Target, a 4'-phosphopantetheinyl transferase domain-containing protein from Roseateles: MNTSALMPVLFWPTEAVDPCASVFVLALRLDAALPRPQARAQLRTALRAALAARLRLPAEGITLNAAPGQTPRLEGPGISPSIGLSFSHEAGLSLAAVNLLGPVGLDVVRDETPPDWQAVAQDYLGPQVAAVLQAQEFPAAWAAHEARLKFHGQALSEWQAEMAQPPWLAACHCQALHLPPGWVGSLALPAGQQVPGAASV

Starting binder, a nanobody (VHH): QVQLQESGGGLVQAGGSLRLSCAASGFTFKYAAMGWYRQAPGKEREFVAWIFRDGSTEYADSVKGRFTISRDNAKNTVYLQMNSLKPEDTAVYYCARGTFYRRIRKIVWGQGTQVTVSS

A model of the two together, with the target as the first chain:
């Protein structure tokens, strides 16, 4: 349970993807009033450009399939089908996570605790978490829970005891994202996969 | 654990009044949306009233002007004042607590209290 290091977030286009990174998180700051379909379109365009640079492939050869109700997929010459993608949108901020090595889950929320947070925690995060969670910790706990669901390809559902059990819980680990004030986010990666960008020489 | 305990039901003559109470525990009451639903025999459970954190209210058309929902945050209690009762108001009345966050819309119900309006 070492979560002291924050996962870097790359604000496109001013920050470039590390050419050696196996995992990266891309972000766009957008007009908070921008409709969701336009935010999705802009994020997809930015992601294709970032992937073209990272994979050293022509952007026009990279196909992103993100049909509603389906896990996003990359296709094209030289592109591994095992590359994981996860998207998350909030008003004013859109994120994409890429794991070149396997599945990934991602969620971002406003750093605001709703009035009902205790009931939400009990019903969705489970009674053990709900018993010890502090109000200011709720956004991070929610983002981590949603990231785990996305890692598993699961829709939001109420708490089930299986979510506390090793097959589900131990399959991935969560890392907090380094985001501007007002935002909280989490990235779920396969167990045993290290977060790149930790203090490297 | 959320617990909702209704009281105040009973038999009342048409045109009469009744006040239902719901004592709540297991959550921070003053921040919750609280409400009342009812179910007549052989019918689906239907909305009666909500009262939200900010004190704003919503009512079903069939009860507007006759029923008043209120809350006492110091006593963790929500009330339904029912005036000008009609035989059509006969039902089991359920206290409800609503949870609303992002796309979540979940309602937790009490056990219900019977209201019977005789003609």
């Amino acid at each position: 349970m070492n979560t002291s290091a924050l996962m870097p977030v790359l604000f496109w286009p001013t920050e470039a993807v590390d050419p050696c990174a196996s995992v990266f998180v891309l972000a766009l700051r957008l007009d908070a009033a921008l409709p969701r379909p336009q935010a999705r379109a802009q994020l997809r365009t930015a992601l294709r450009a970032a992937l073209a640079a990272r994979l050293r492939l022509p952007a026009e050869g990279i196909t992103l399939n993100a049909a509603p109700g389906q896990t996003p997929r990359l296709e094209g010459p030289g592109i591994s089908p095992s590359i994981g993608l996860s998207f998350s949108h909030e008003a004013g901020l859109s994120l994409a996570a890429v794991n070149l090595l396997g599945p990934v889950g991602l969620d971002v929320v406003r750093d605001e605790t709703p009035p009902d947070w205790q009931a939400v925690a009990q019903d969705y995060l489970g009674p053990q978490v709900a018993a010890v969670l502090q109000a200011q910790e709720f956004p991070a706990a929610w983002a981590a829970h949603e990231a785990r669901l996305k890692f598993h390809g699961q829709a939001l559902s109420e708490w089930q005891a299986e979510m506390a059990q090793p097959p589900w819980l131990a399959a991935c680990h969560c890392q907090a994202l380094h985001l501007p004030p007002g935002w909280v986010g989490s990235l779920a990666l396969p167990a045993g996969q290290q977060v790149p960008g930790a203090a490297s020489v | 654990q959320v617990q909702l305990q209704e009281s105040g039901g009973g038999l009342v003559q048409a045109g009469g009044s009744l006040r239902l109470s719901c004592a709540a525990s297991g959550f921070t009451f003053k921040y919750a949306a609280m409400g009342w639903y009812r179910q007549a025999p052989g019918k689906e459970r239907e909305f009666v009233a909500w009262i939200f954190r900010d004190g704003s209210t919503e009512y079903a058309d069939s009860v507007k002007g006759r029923f008043t929902i209120s809350r006492d945050n110091a006593k963790n209690t929500v009330y339904l004042q029912m005036n000008s009762l009609k035989p059509e108001d006969t039902a089991v009345y359920y206290c409800a607590r609503g949870t609303f966050y992002r796309r979540i819309r979940k309602i937790v119900w009490g056990q219900g209290t019977q209201v019977t309006v005789s003609s």

The target site combined acidic residues (Glu90, Asp107, Asp116, Asp123, Glu146, Glu158) with nonpolar and aromatic ones, including Pro114 and Pro115 in a loop and Ala119, Val120, Tyr124, Phe138 and Trp142 in helices. Numbering is sequential along each chain and follows no antibody scheme. All structures and binding outcomes were computed, and none had experimental support.

## Design 1: Gly98Asp

Gly98Asp altered CDR3 of the starting nanobody, which could not be placed reliably on the target. In the prediction, the change seemed to hurt. The variant had no dependable pose either, so contacts offered no explanation.

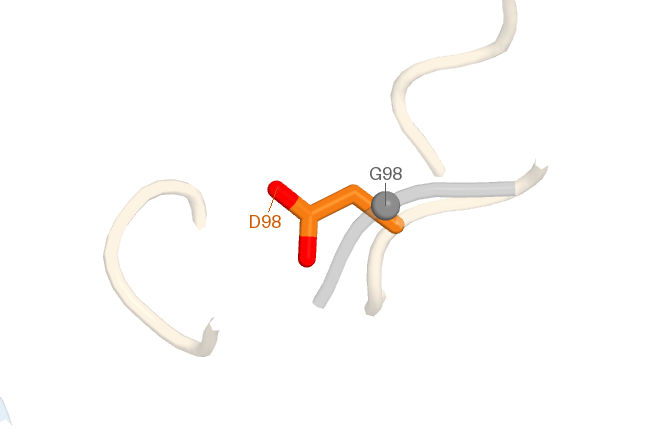
Gly98Asp, with the old binder overlaid on the new pose, the old residue gray and the new orange; target residues, blue in other close-ups, are too distant to appear. Dashes in these pictures mark polar contacts in a single prediction; the discussion ignores those that don't recur across predictions.

## Design 2: Tyr101Ile+Ile104Val

Tyr101Ile+Ile104Val shrank two CDR3 side chains whose starting contacts were uncertain. The pair hurt predicted binding. Placement remained unreliable, leaving the cause unknown, and the start stayed the working design.

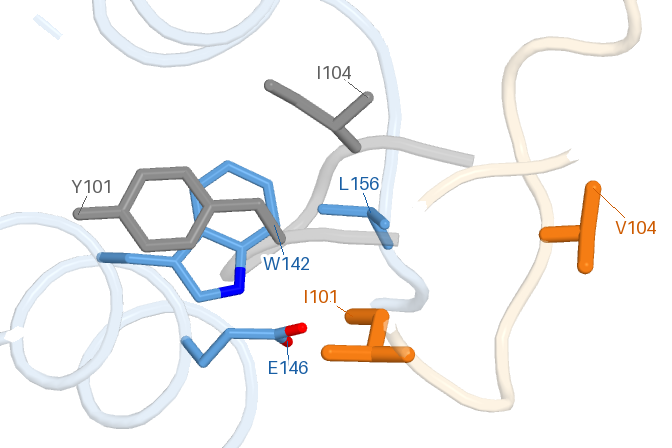
Tyr101Ile+Ile104Val near target Trp142, Glu146 and Leu156, with the old binder overlaid on the new pose.

## Design 3: Arg53His

Arg53His replaced a CDR2 arginine with no established partner. According to the prediction, the variant bound far better than the start, and it became the working design. The nanobody now had a credible pose, with His53 against target Pro115. A compact ring probably suited the proline better than a long, charged side chain.

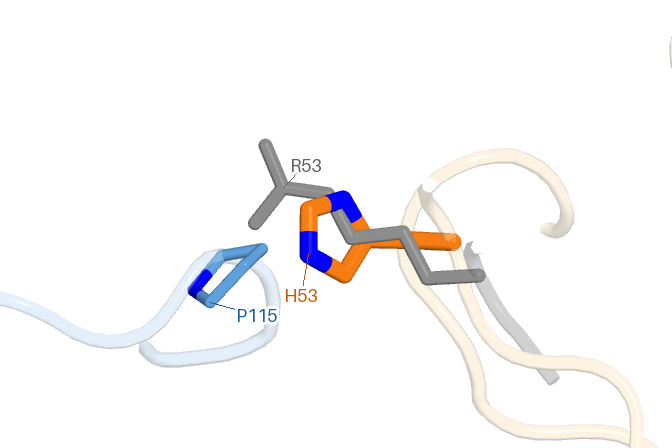
Arg53His beside target Pro115.

## Design 4: Tyr31Asn

Tyr31Asn replaced a CDR1 tyrosine resting on target Pro115. As a result, predicted affinity increased, and the change was kept. Asn31 lay against the same proline, so the contacts did not explain the gain, though a small polar group may have fitted more easily beside that loop.

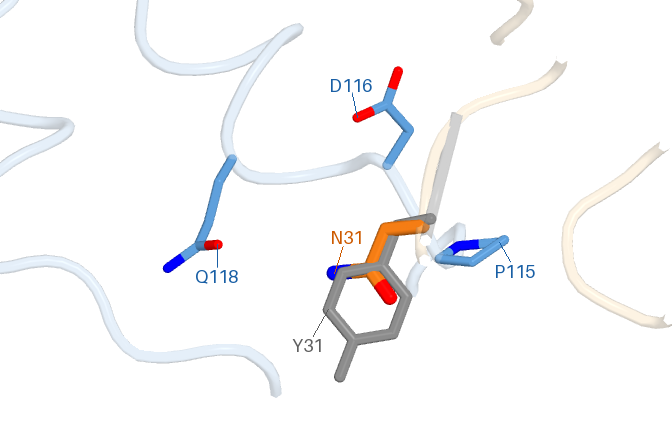
Tyr31Asn with target Pro115, Asp116 and Gln118.

## Design 5: His53Trp+Tyr101Trp

His53Trp+Tyr101Trp enlarged two binder rings: His53 had touched target Pro115, and Tyr101 a pocket formed by target Pro114, Val120, Phe138 and Trp142. The pair seemed to hurt in the model and was dropped. Both tryptophans kept those partners and binder Ile104 reached target Val120, but binder Arg97 lost its salt bridge to target Asp116. Extra bulk at either position may have nudged CDR3.

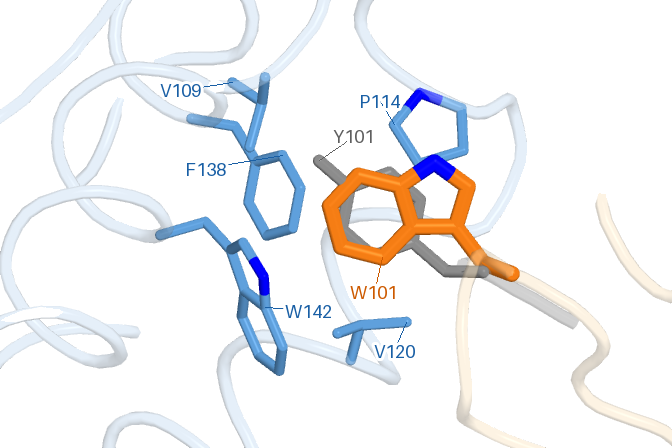
Tyr101Trp among target Pro114, Val120, Phe138 and Trp142.

## Design 6: Ile104Pro

Ile104Pro replaced a CDR3 side chain nestled against target Tyr124 and Trp142. The change hurt predicted binding severely, and the nanobody could no longer be placed with confidence. Proline probably both removed hydrophobic contact and constrained the loop's backbone.

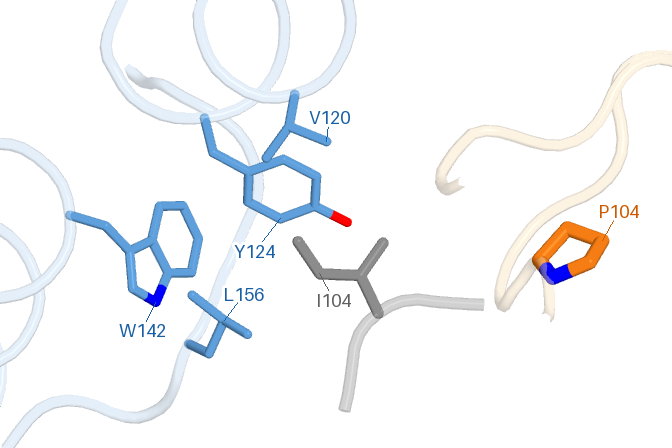
Ile104Pro overlaid on the earlier pose, near target Val120, Tyr124, Trp142 and Leu156.

## Design 7: Thr99His

Thr99His altered a CDR3 residue that only grazed target Asp116, Ala119 and Val120. According to the prediction, the variant bound far worse than the working design. His99 pressed against Ala119 and Val120 and hydrogen-bonded to target Asp123, but the salt bridges from binder Arg97 to Asp116 and binder Lys106 to Asp123 disappeared. The ring apparently gained its contacts at the expense of more valuable charge pairs.

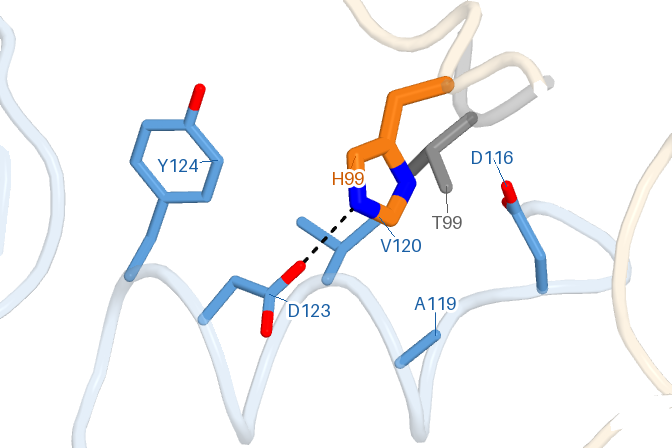
Thr99His with target Asp116, Ala119, Val120 and Asp123.

## Design 8: Arg97Asn

Arg97Asn removed the CDR3 arginine paired with target Asp116. Computed affinity decreased as a result. Asn97 made no lasting contact with the target, presumably because a short, neutral side chain could neither reach the aspartate nor complement its charge.

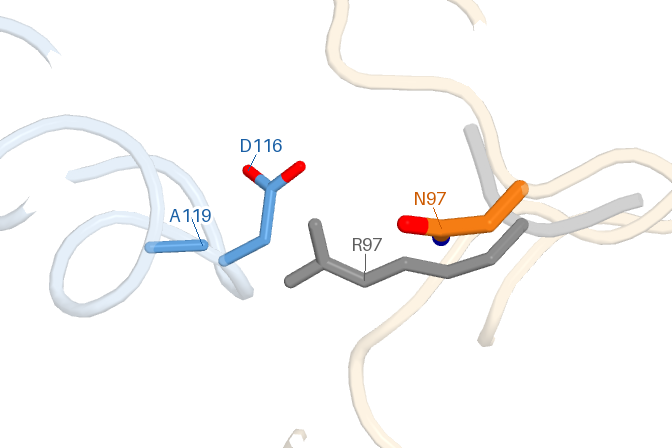
Arg97Asn near target Asp116 and Ala119.

## Design 9: Arg102Val

Arg102Val replaced a CDR3 arginine that formed salt bridges with target Glu90, Asp107 and Glu146, hydrogen-bonded to the Val108 backbone and lay against Val109. In the prediction, the change seemed to hurt greatly. Val102 found no stable partner, and the pose shifted.

Binder Asn31 moved from target Pro115 to Ala119, while binder Phe100 met Pro115. Binder Arg97 switched from target Asp116 to Asp123, which lost its pairing with binder Lys106. The positive side chain at 102 had probably anchored the nanobody in the acidic cluster.

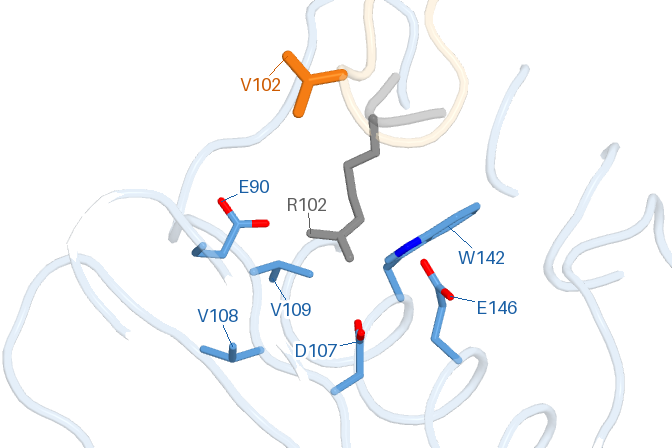
Arg102Val with target Glu90, Asp107, Val108, Val109 and Glu146.

## Design 10: Ala32Asn+Tyr101Phe

Ala32Asn+Tyr101Phe altered a CDR1 alanine that brushed target Asp116 and the CDR3 tyrosine in the hydrophobic pocket. The pair hurt modelled binding. Phe101 kept the pocket contacts, and Asn32 lightly touched target Asp116 and Ala119. Binder Thr28 gained a hydrogen bond to target Gln118, while binder Arg97 traded target Asp116 for Asp123. Either crowding near Asp116 or the missing tyrosine hydroxyl could have been responsible.

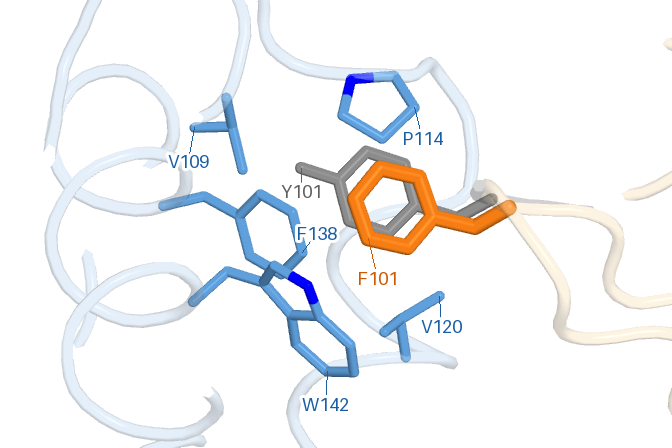
Tyr101Phe among target Pro114, Val120, Phe138 and Trp142.

## Design 11: Thr28Ile+Thr99Ile

Thr28Ile+Thr99Ile replaced threonines in marginal contact, the first in CDR1 by target Gln118 and the second in CDR3 by target Asp116, Ala119 and Val120. The variant was predicted to bind better than the working design and took its place. Ile28 still only skimmed Gln118, whereas Ile99 settled against Ala119 and, unlike histidine, spared the salt bridges. That nonpolar contact was a plausible cause, but neither change was tried alone.

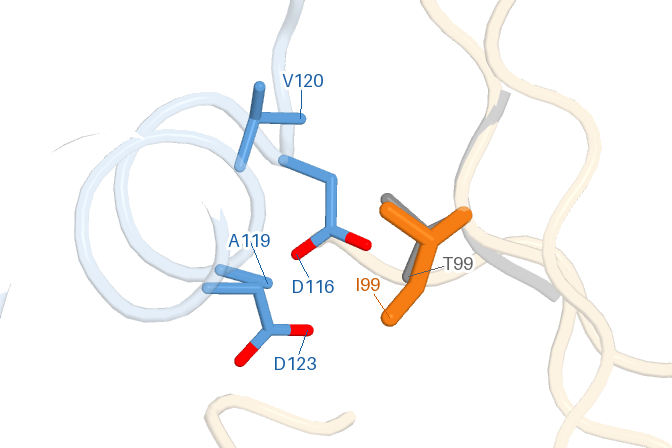
Thr99Ile with target Asp116, Ala119, Val120 and Asp123.

## Design 12: Arg102Lys

Arg102Lys exchanged the binder arginine bridging target Glu90, Asp107 and Glu146 for another basic residue. Predicted affinity roughly held, and the working design kept arginine. Lys102 retained only the Glu90 salt bridge and the contact with target Val109, while binder Arg103 came against target Leu156. Given the valine result, a long, positive side chain seemed to matter more than arginine's full network.

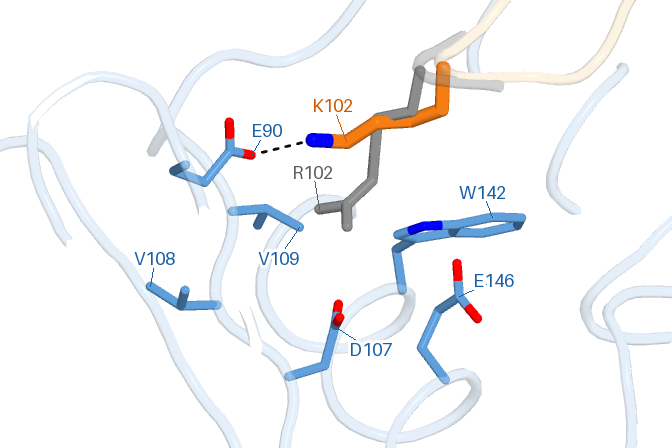
Arg102Lys with target Glu90, Asp107, Val109 and Glu146.

## Design 13: Asn31Tyr+Lys106Asn

Asn31Tyr+Lys106Asn altered CDR1 and CDR3. In the working design, Asn31 touched target Pro115 and hydrogen-bonded to its backbone, while Lys106 formed salt bridges with target Asp123 and Glu158. The pair seemed to hurt badly in the model.

Tyr31 lay on target Gln118, and Asn106 hydrogen-bonded to target Tyr124 and Glu158. Binder Arg97 left target Asp116 for Asp123, which binder Ile99 also touched. Tyrosine had already ranked below asparagine at 31, and the lost charge at 106 probably added to the cost, though its share was not isolated.

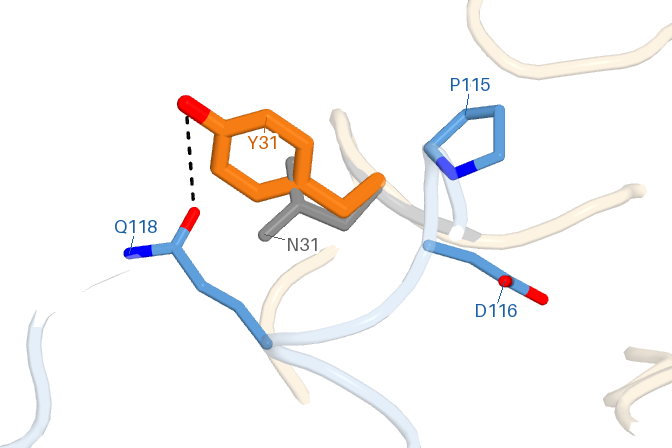
Asn31Tyr near target Pro115, Asp116 and Gln118, with the old binder overlaid on the new pose.

## Design 14: Arg103Asn

Arg103Asn replaced a CDR3 arginine that had no consistent target partner. The change was about neutral for predicted binding and was not carried forward. Asn103 just brushed target Leu156, suggesting that neither side chain contributed much.

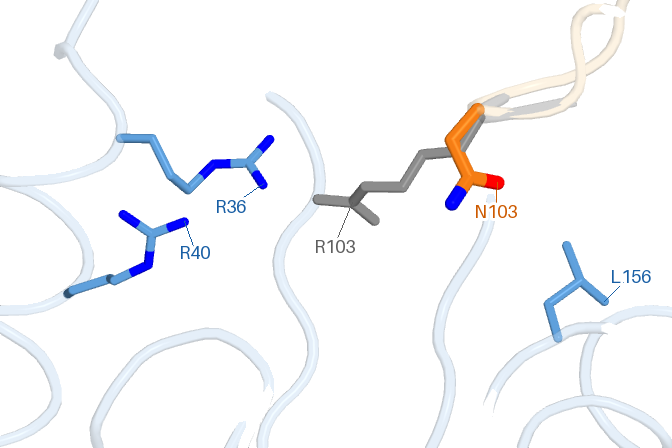
Arg103Asn with target Arg36, Arg40 and Leu156.

## Design 15: Tyr101Ile

Tyr101Ile removed the binder ring seated among target Pro114, Val120, Phe138 and Trp142. According to the prediction, the variant bound far worse than the working design. Ile101 kept most of those partners and touched target Asp116, but lost Trp142. Binder Ile99 and Lys106 lost their packing against target Ala119 and Glu158, respectively, while binder Arg103 and Ile104 met target Leu156 and Val120. The pocket probably needed the reach and flat face of an aromatic ring.

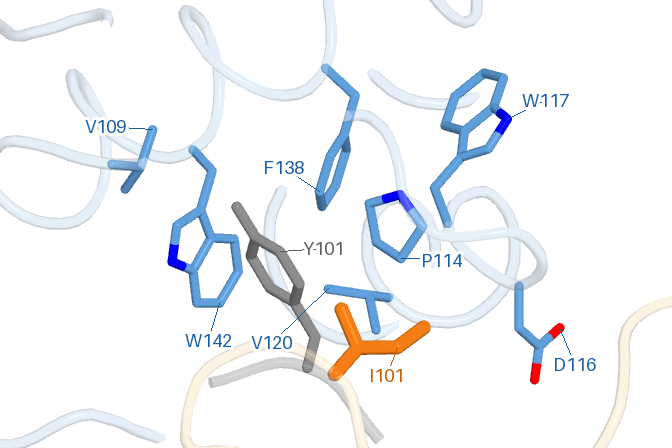
Tyr101Ile among target Pro114, Asp116, Val120, Phe138 and Trp142.

## Final design and target preferences

Design 11 ranked highest overall, carrying Thr28Ile+Tyr31Asn+Arg53His+Thr99Ile. Its interface was modelled with confidence, and its predicted binding was far better than the start's.

Final sequence: QVQLQESGGGLVQAGGSLRLSCAASGFIFKNAAMGWYRQAPGKEREFVAWIFHDGSTEYADSVKGRFTISRDNAKNTVYLQMNSLKPEDTAVYYCARGIFYRRIRKIVWGQGTQVTVSS

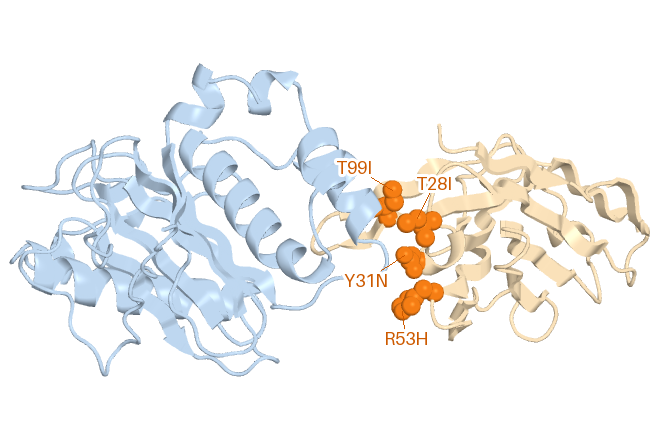
The final complex, with the target pale blue, the binder pale orange and side chains that differ from the start as orange spheres.

The predictions favored a CDR3 that combined hydrophobic packing with well-placed positive charges. Tyr101 filled the pocket beside target Trp142, Ile104 covered target Tyr124, Trp142 and Leu156, and Ile99 rested on target Ala119. Arginine or lysine at 102 engaged the acidic cluster around target Glu90, Arg97 paired with target Asp116, and Lys106 with target Asp123 and Glu158. The charge at binder position 103 was dispensable. Around target Pro115, the models preferred compact binder residues: asparagine at 31 and histidine at 53.

The predictions argued against short, neutral residues at binder positions 97 and 102, and possibly 106, as well as histidine at 99, isoleucine at 101 and proline at 104. Every variant that lost the pairing of binder Arg97 with target Asp116 ranked lower, even when it gained contacts elsewhere.